# Nanobody substitutions against UPF0282 protein Pars_1056

The starting nanobody covers a short helix near the C-terminus of Pars_1056, a UPF0282 protein from Pyrobaculum arsenaticum, together with the loop that follows it and a neighboring stretch from early in the chain. All structures and all gains or losses in binding are computed, and none has been checked by experiment.

Target sequence: MEILPVGEESLGVRSMCLYVETRDVRILFDAGVSLAPRRFGLPPHPRELERARSVRGEIVRLAQQADIITVSHYHRDHFTPWYPSVYMATDGETYKKVYGGKKVLMKSPADLNWSQRRRHYGLAKALQEAGAKAVYADGGEWRIGGTVIRASPPLWHGPAGSKTGRVIAFAVSDGEERLVFVPDVEGPVEPEPVAFLEEVKPTVVVVGGPPTYLGWELERALQRLTEIIDIGPHTLVLAHHLLRDLAWREKIEAVLQRAEKRGVRVATYAGLLGRKDELLEAMRRDLYAAEPAAAQPAEEGIDEGD

Starting nanobody: QVQLVESGGALVQPGGSLRLSCAASGFTFSEYAMRWYRQAPGKEREWVAGISSGGSYTSYEDSVKGRFTISRDDARNTVYLQMNSLKPEDTAVYYCAAYRYDSSGSYYDYWGQGTQVTVSS

Predicted structure:
């Protein structure tokens, strides 16, 4: 099993896009990238815009090699939109290059709020126009040669009842490695994502970590992360929300110490690539302070949903 | 009381090297990003390089990448510009500036008086 990080906050953008290849199948998880339209009262810096375009280019390239593309939920950093967007680095044709002719495993539209339902409707129409083969994946299983792909039932995006809604996780087994992709569970906070992981017994976990820069539910998230370490994967990838905070390592120090004692490698996407973390959104004030920004394109009224 | 004082400007031959220094006083240096600007005769002042507070992010104007290196020493309240492989086009007055952005997106800046760099045969 080969694992290639594509986009994440440690690579300078909002994303969890991950490319996984087995002998039997090539999977692109959540082919999305976006930028926060406002952080610290500031729009994206030119360096963030440049990085989003670079990550979008990689998403397009890898999507063309993929057999299967996932949509874990209907937040814009987790799929490719059918319309041009500066902050998602798309033109009106990008979605065809990503989804054209692909099998798409996507979350069911059940229990979506109004904005997510609208995004689901637009994406479903765009997938049909692109000739994609879309399937609602919740709780499903697919066998492709020696590779098994399994989708979780819906899981909470953070605390139960949150307006952020629900996501699905994906497990991929090739007989030797078992990877679980658990996006946007914000830790997790709820026990159900851990229960899914305990059932799968993964060797690699890729999880959307807690939003440490917001500070709430952190104690519950740290407990869940300890439980995940105790399952015994060889690698825990902590991704996404926590990487919007320059102080994230200090806020999860107890988890890092337990992982070390248990021989569990903890990494970011940048760490898997042998690169330093480049937390450009968290550094937005520093970017503006060190480097002047010329007039920038803006996208007002964009619902980030995240 | 805020002061930024540049030094190290000189006359140098093409291909030579210089190190500029900017000593700061009268504010909390570690909270500010530092920038170098330059202004050639008859031209607008242009940004050359910058370094974040804490030093974790550096950036350079394209024409100086690979030749210039910005660094800071917070214990001495000083920012540096190491300039290698100097070209006649680098001839300018070089200015040090300090920048900080607040949570509302407003900024605060301080400027030095400049130091002359001349690259000529």

Numbering runs sequentially along each chain rather than by an antibody scheme. Binder R35 and W47 hydrogen-bond to the backbone of target Y288, A289 and A290, a segment that binder A33, Y99 and Y101 also rest against. Binder Y57 hydrogen-bonds to target R47 and E291, binder S59 to E291, and the backbone of binder G105 to that of target F40. Each variant is built on and compared with the incumbent, the best design so far.

## 1. E31S and R100T

E31S in CDR1 with R100T in CDR3 leaves predicted affinity essentially unchanged, and neither is kept. Neither position holds a steady contact before or after, so these two charges appear to contribute little directly.

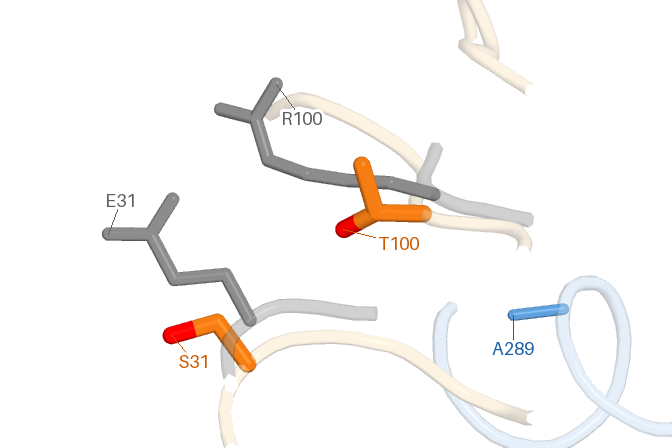
E31S and R100T near target A289, with old side chains gray, new ones orange and target residues blue. Dashes in these pictures mark polar contacts in a single prediction; the discussion ignores those that don't recur across predictions.

## 2. Y107W

The CDR3 substitution Y107W is strongly disfavored by the calculation and is dropped. The tyrosine has no stable contact with the target, yet with tryptophan the nanobody cannot be placed reliably. No lost contact accounts for this.

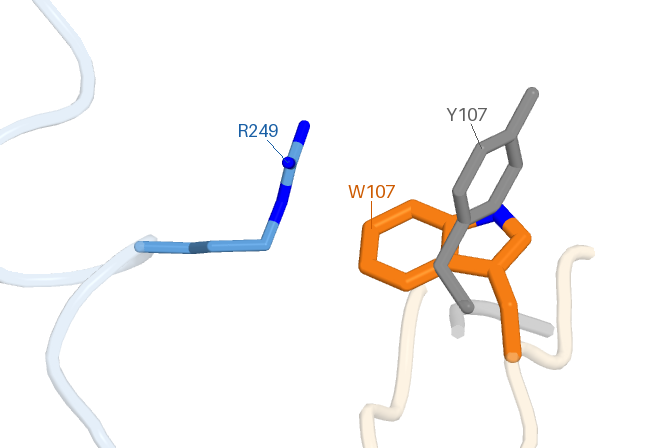
Y107W and target R249, with the old binder superimposed on the new pose.

## 3. A33S and R100Y

Combining A33S with R100Y comes out far behind in the prediction, so the starting design stays. In CDR1, A33 lies against target A289 and A290, and the variant has no dependable binding mode. A hydroxyl may suit that small nonpolar patch poorly, but its effect cannot be separated from that of R100Y.

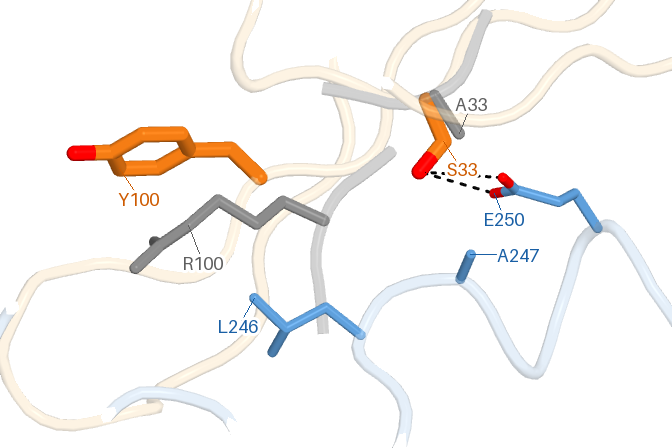
A33S and R100Y with target L246, A247 and E250, the old binder overlaid on the new pose.

## 4. R100V

R100V alone is expected to reduce affinity sharply and is discarded. The pose becomes uncertain even though the arginine has no steady partner on the target. Threonine, similar in shape to valine, is tolerated in variant 1, so neither contacts nor loss of charge readily explain the result.

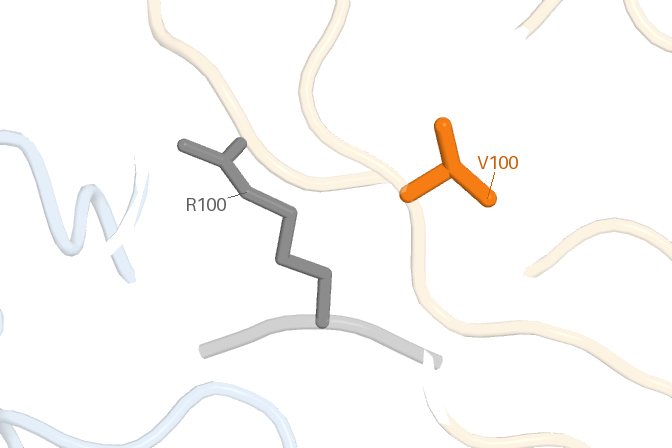
R100V, with the old binder overlaid on the new pose and no target residue near enough to draw.

## 5. S53R, G54S and R100Y

The calculation favors S53R, G54S and R100Y together, and this variant becomes the incumbent. In CDR2, S53 only grazes target D286, whereas the longer, positive arginine forms a salt bridge with it, despite lying near target R285. Binder positions 54 and 100 make no lasting contact either way. The salt bridge is the likeliest source of the gain, although it is not tested alone.

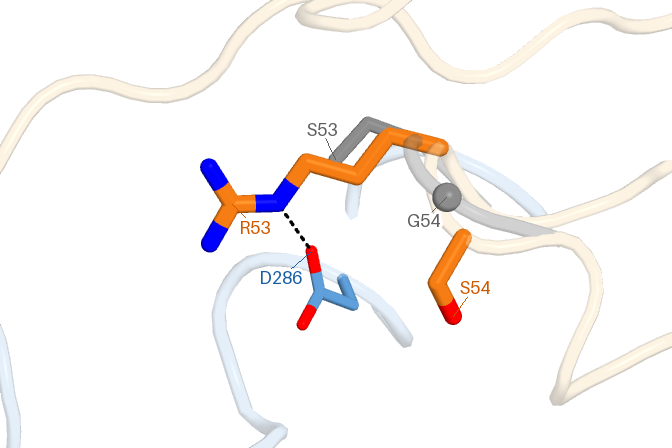
S53R and G54S beside target D286.

## 6. S56T and S103E

With S56T and S103E, the prediction stays about level and the incumbent stands. Serine and threonine at CDR2 position 56 both just brush target M283. In CDR3, E103 turns a glancing contact into a salt bridge with target R285, and binder Y101 gains a backbone hydrogen bond to the same residue. The cost of removing water from the charged groups may offset these additions.

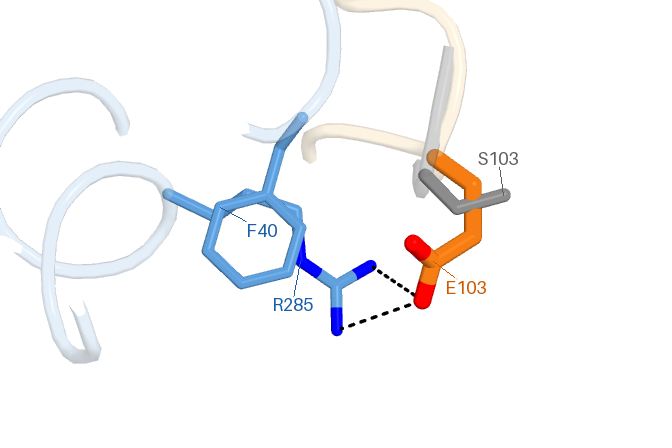
S103E with target F40 and R285.

## 7. S54G, S103E and S104E

S54G, S103E and S104E make no appreciable difference to the calculation and are not adopted. Binder position 54 remains unengaged. Both CDR3 glutamates skim target F40 and G41 as the serines do, and here E103 approaches target R285 without forming a salt bridge.

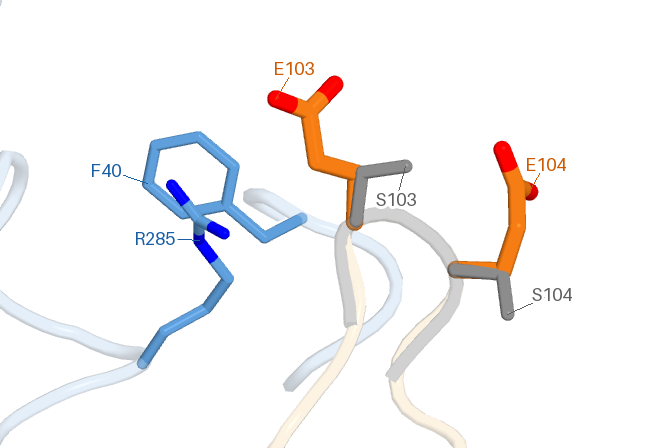
S103E and S104E near target F40 and R285.

## 8. R53S and S54R

Shifting the arginine by one position, through R53S and S54R, is heavily disfavored by the calculation and is rejected. The salt bridge to target D286 is lost, and no reliable pose emerges. Because the starting design docks with S53, the arginine at binder position 54 may add a penalty of its own.

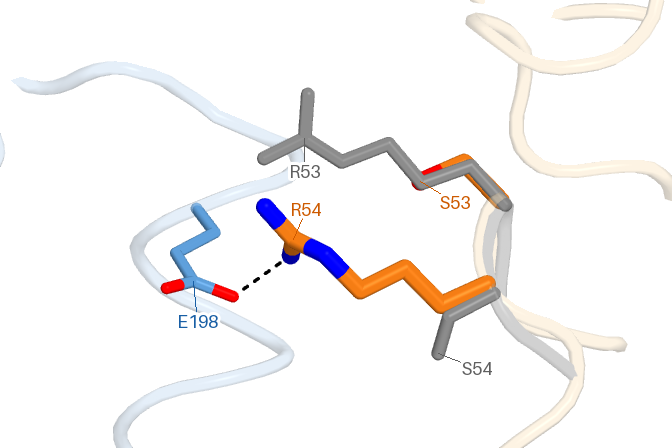
R53S and S54R with target E198, the old binder superimposed on the new pose.

## 9. Y57I

Y57I in CDR2 comes out behind in the prediction, so tyrosine stays. The tyrosine hydrogen-bonds to target R47 and E291 while lying against R47, L287 and A290. Isoleucine has no hydroxyl and settles against target M283, D286 and L287.

Binder T58 gains a backbone hydrogen bond to target R47, but binder W47 and S59 lose their bonds to target A290 and E291, and binder R35 loses its packing against A290. The tyrosine therefore appears to hold its neighbors in register as well.

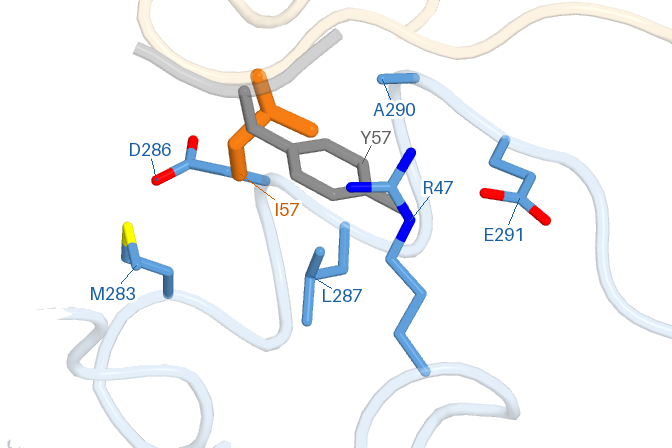
Y57I among target R47, M283, D286, L287, A290 and E291.

## 10. A33G, K65R and S103E

A33G, K65R and S103E are expected to enhance affinity slightly, and all three carry forward. Glycine gives up the alanine's packing and keeps only a faint contact with target A289. Framework R65 comes near the like-charged target R47, and binder E103 remains peripheral. These contacts do not explain the small gain.

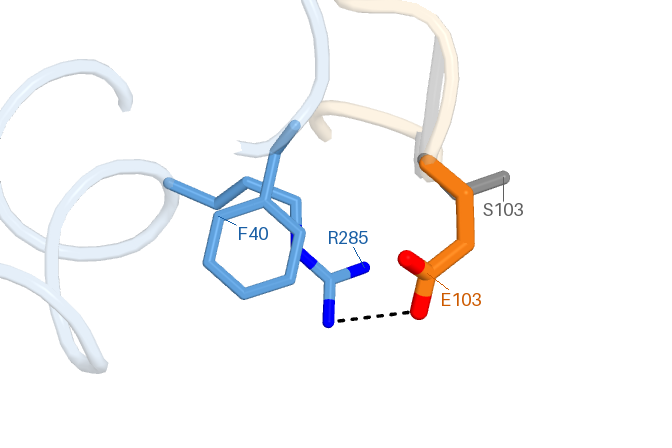
S103E beside target F40 and R285.

## 11. I51V, Y57K, S59K, Y99F and E103Y

The variant carrying I51V, Y57K, S59K, Y99F and E103Y falls far behind in the prediction and is set aside. The nanobody adopts a different pose, with its Y103 against target P37, R76, M88 and E304, and its K57 against target I302. The hydrogen bonds from binder positions 57 and 59 to target E291 disappear, as does the contact between binder position 99 and target A289. Losing Y57 plausibly contributes, as in variant 9, but no substitution can be singled out.

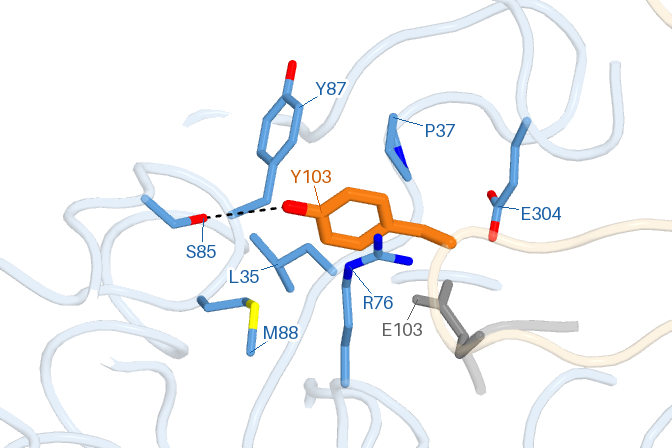
E103Y with target P37, R76, S85, M88 and E304, the old binder overlaid on the new pose.

## 12. R35W, I51F, Y99L and S104T

A large drop in affinity is expected from R35W, I51F, Y99L and S104T, and none is kept. In the incumbent, R35 hydrogen-bonds to the backbone of target Y288 and A289, and binder Y99 rests on A289, while binder I51 and S104 make only marginal contact. The variant has no trustworthy pose. Rigid tryptophan probably cannot reproduce the arginine's bonds, though the other substitutions may also matter.

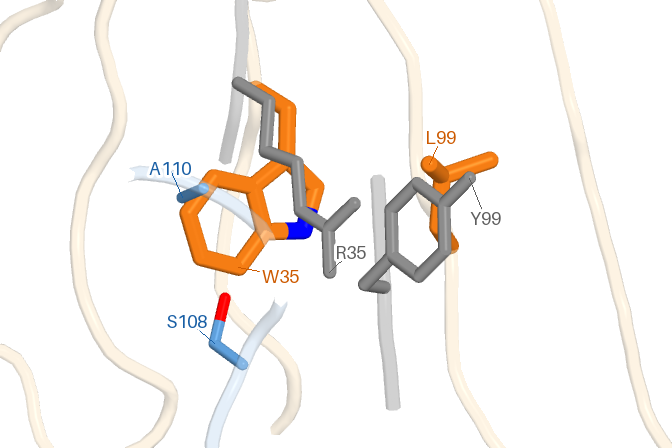
R35W and Y99L with target S108 and A110, the old binder superimposed on the new pose.

## 13. G33A, S54G and S106T

G33A, S54G and S106T roughly tie with the incumbent in the prediction and are not retained. Alanine restores packing against target A289 and A290, while binder positions 54 and 106 stay out of steady contact. The restored methyl group seems to matter little in this combination.

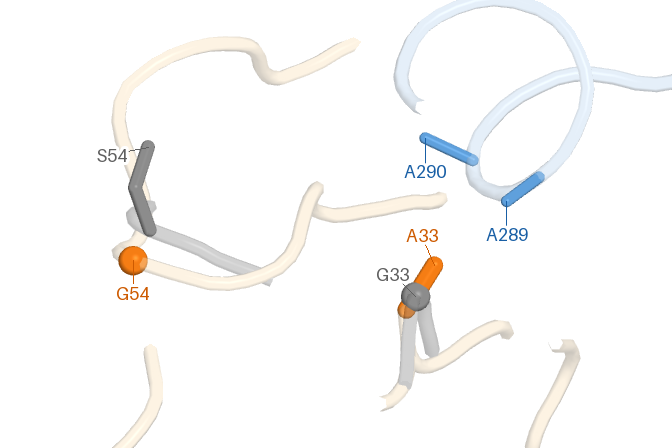
G33A and S54G with target A289 and A290.

## 14. S54G, S56T, T58K, E61A and S106K

Together, S54G, S56T, T58K, E61A and S106K come out ahead in the prediction and are adopted. Binder T56 brushes target M283 as serine does, and the other four positions, spread over CDR2, the framework and CDR3, have no persistent contact before or after. A more positive net charge or altered loop preferences could be responsible, but the contacts offer no explanation.

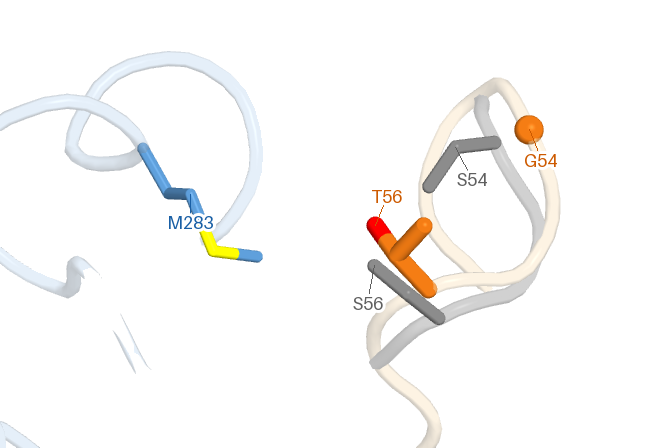
S56T and S54G near target M283.

## The resulting design and the target's preferences

Variant 14 is the best design overall: QVQLVESGGALVQPGGSLRLSCAASGFTFSEYGMRWYRQAPGKEREWVAGISRGGTYKSYADSVRGRFTISRDDARNTVYLQMNSLKPEDTAVYYCAAYYYDESGKYYDYWGQGTQVTVSS

It differs from the start by A33G, S53R, S56T, T58K, E61A, K65R, R100Y, S103E and S106K, with position 54 back at glycine. The calculation favors it strongly over the starting nanobody and models its interface with confidence.

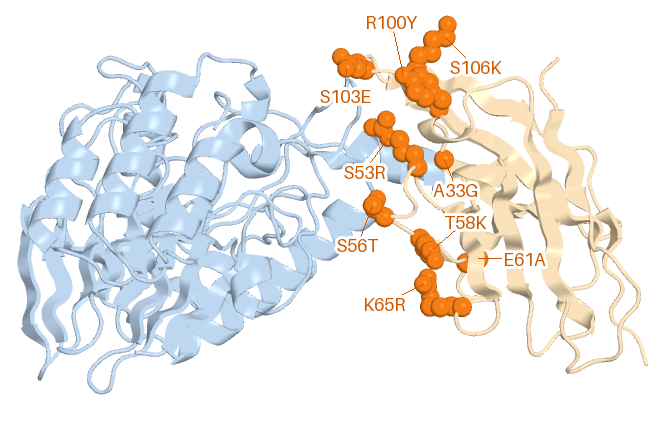
The final complex, with the target pale blue, the binder pale orange and side chains that differ from the start as orange spheres.

The predictions favor a binder that keeps its hold on target residues 288 to 292. Arginine at binder position 35 and tryptophan at 47 bond to the backbone there, while tyrosine at 57 and serine at 59 bond to target E291. In CDR3, tyrosines at 99 and 101 cover target A289, and G105 pairs with the backbone of target F40. Of these binder residues, only Y57 is tested alone. Arginine at binder position 53, within reach of target D286, is also favored, and either glycine or alanine fits at binder position 33.

The predictions argue against replacing binder Y57, moving the arginine from 53 to 54, or changing several core contacts at once. Positions without steady contacts also call for care, since they take part in favored combinations, yet Y107W and R100V each cause a large predicted loss.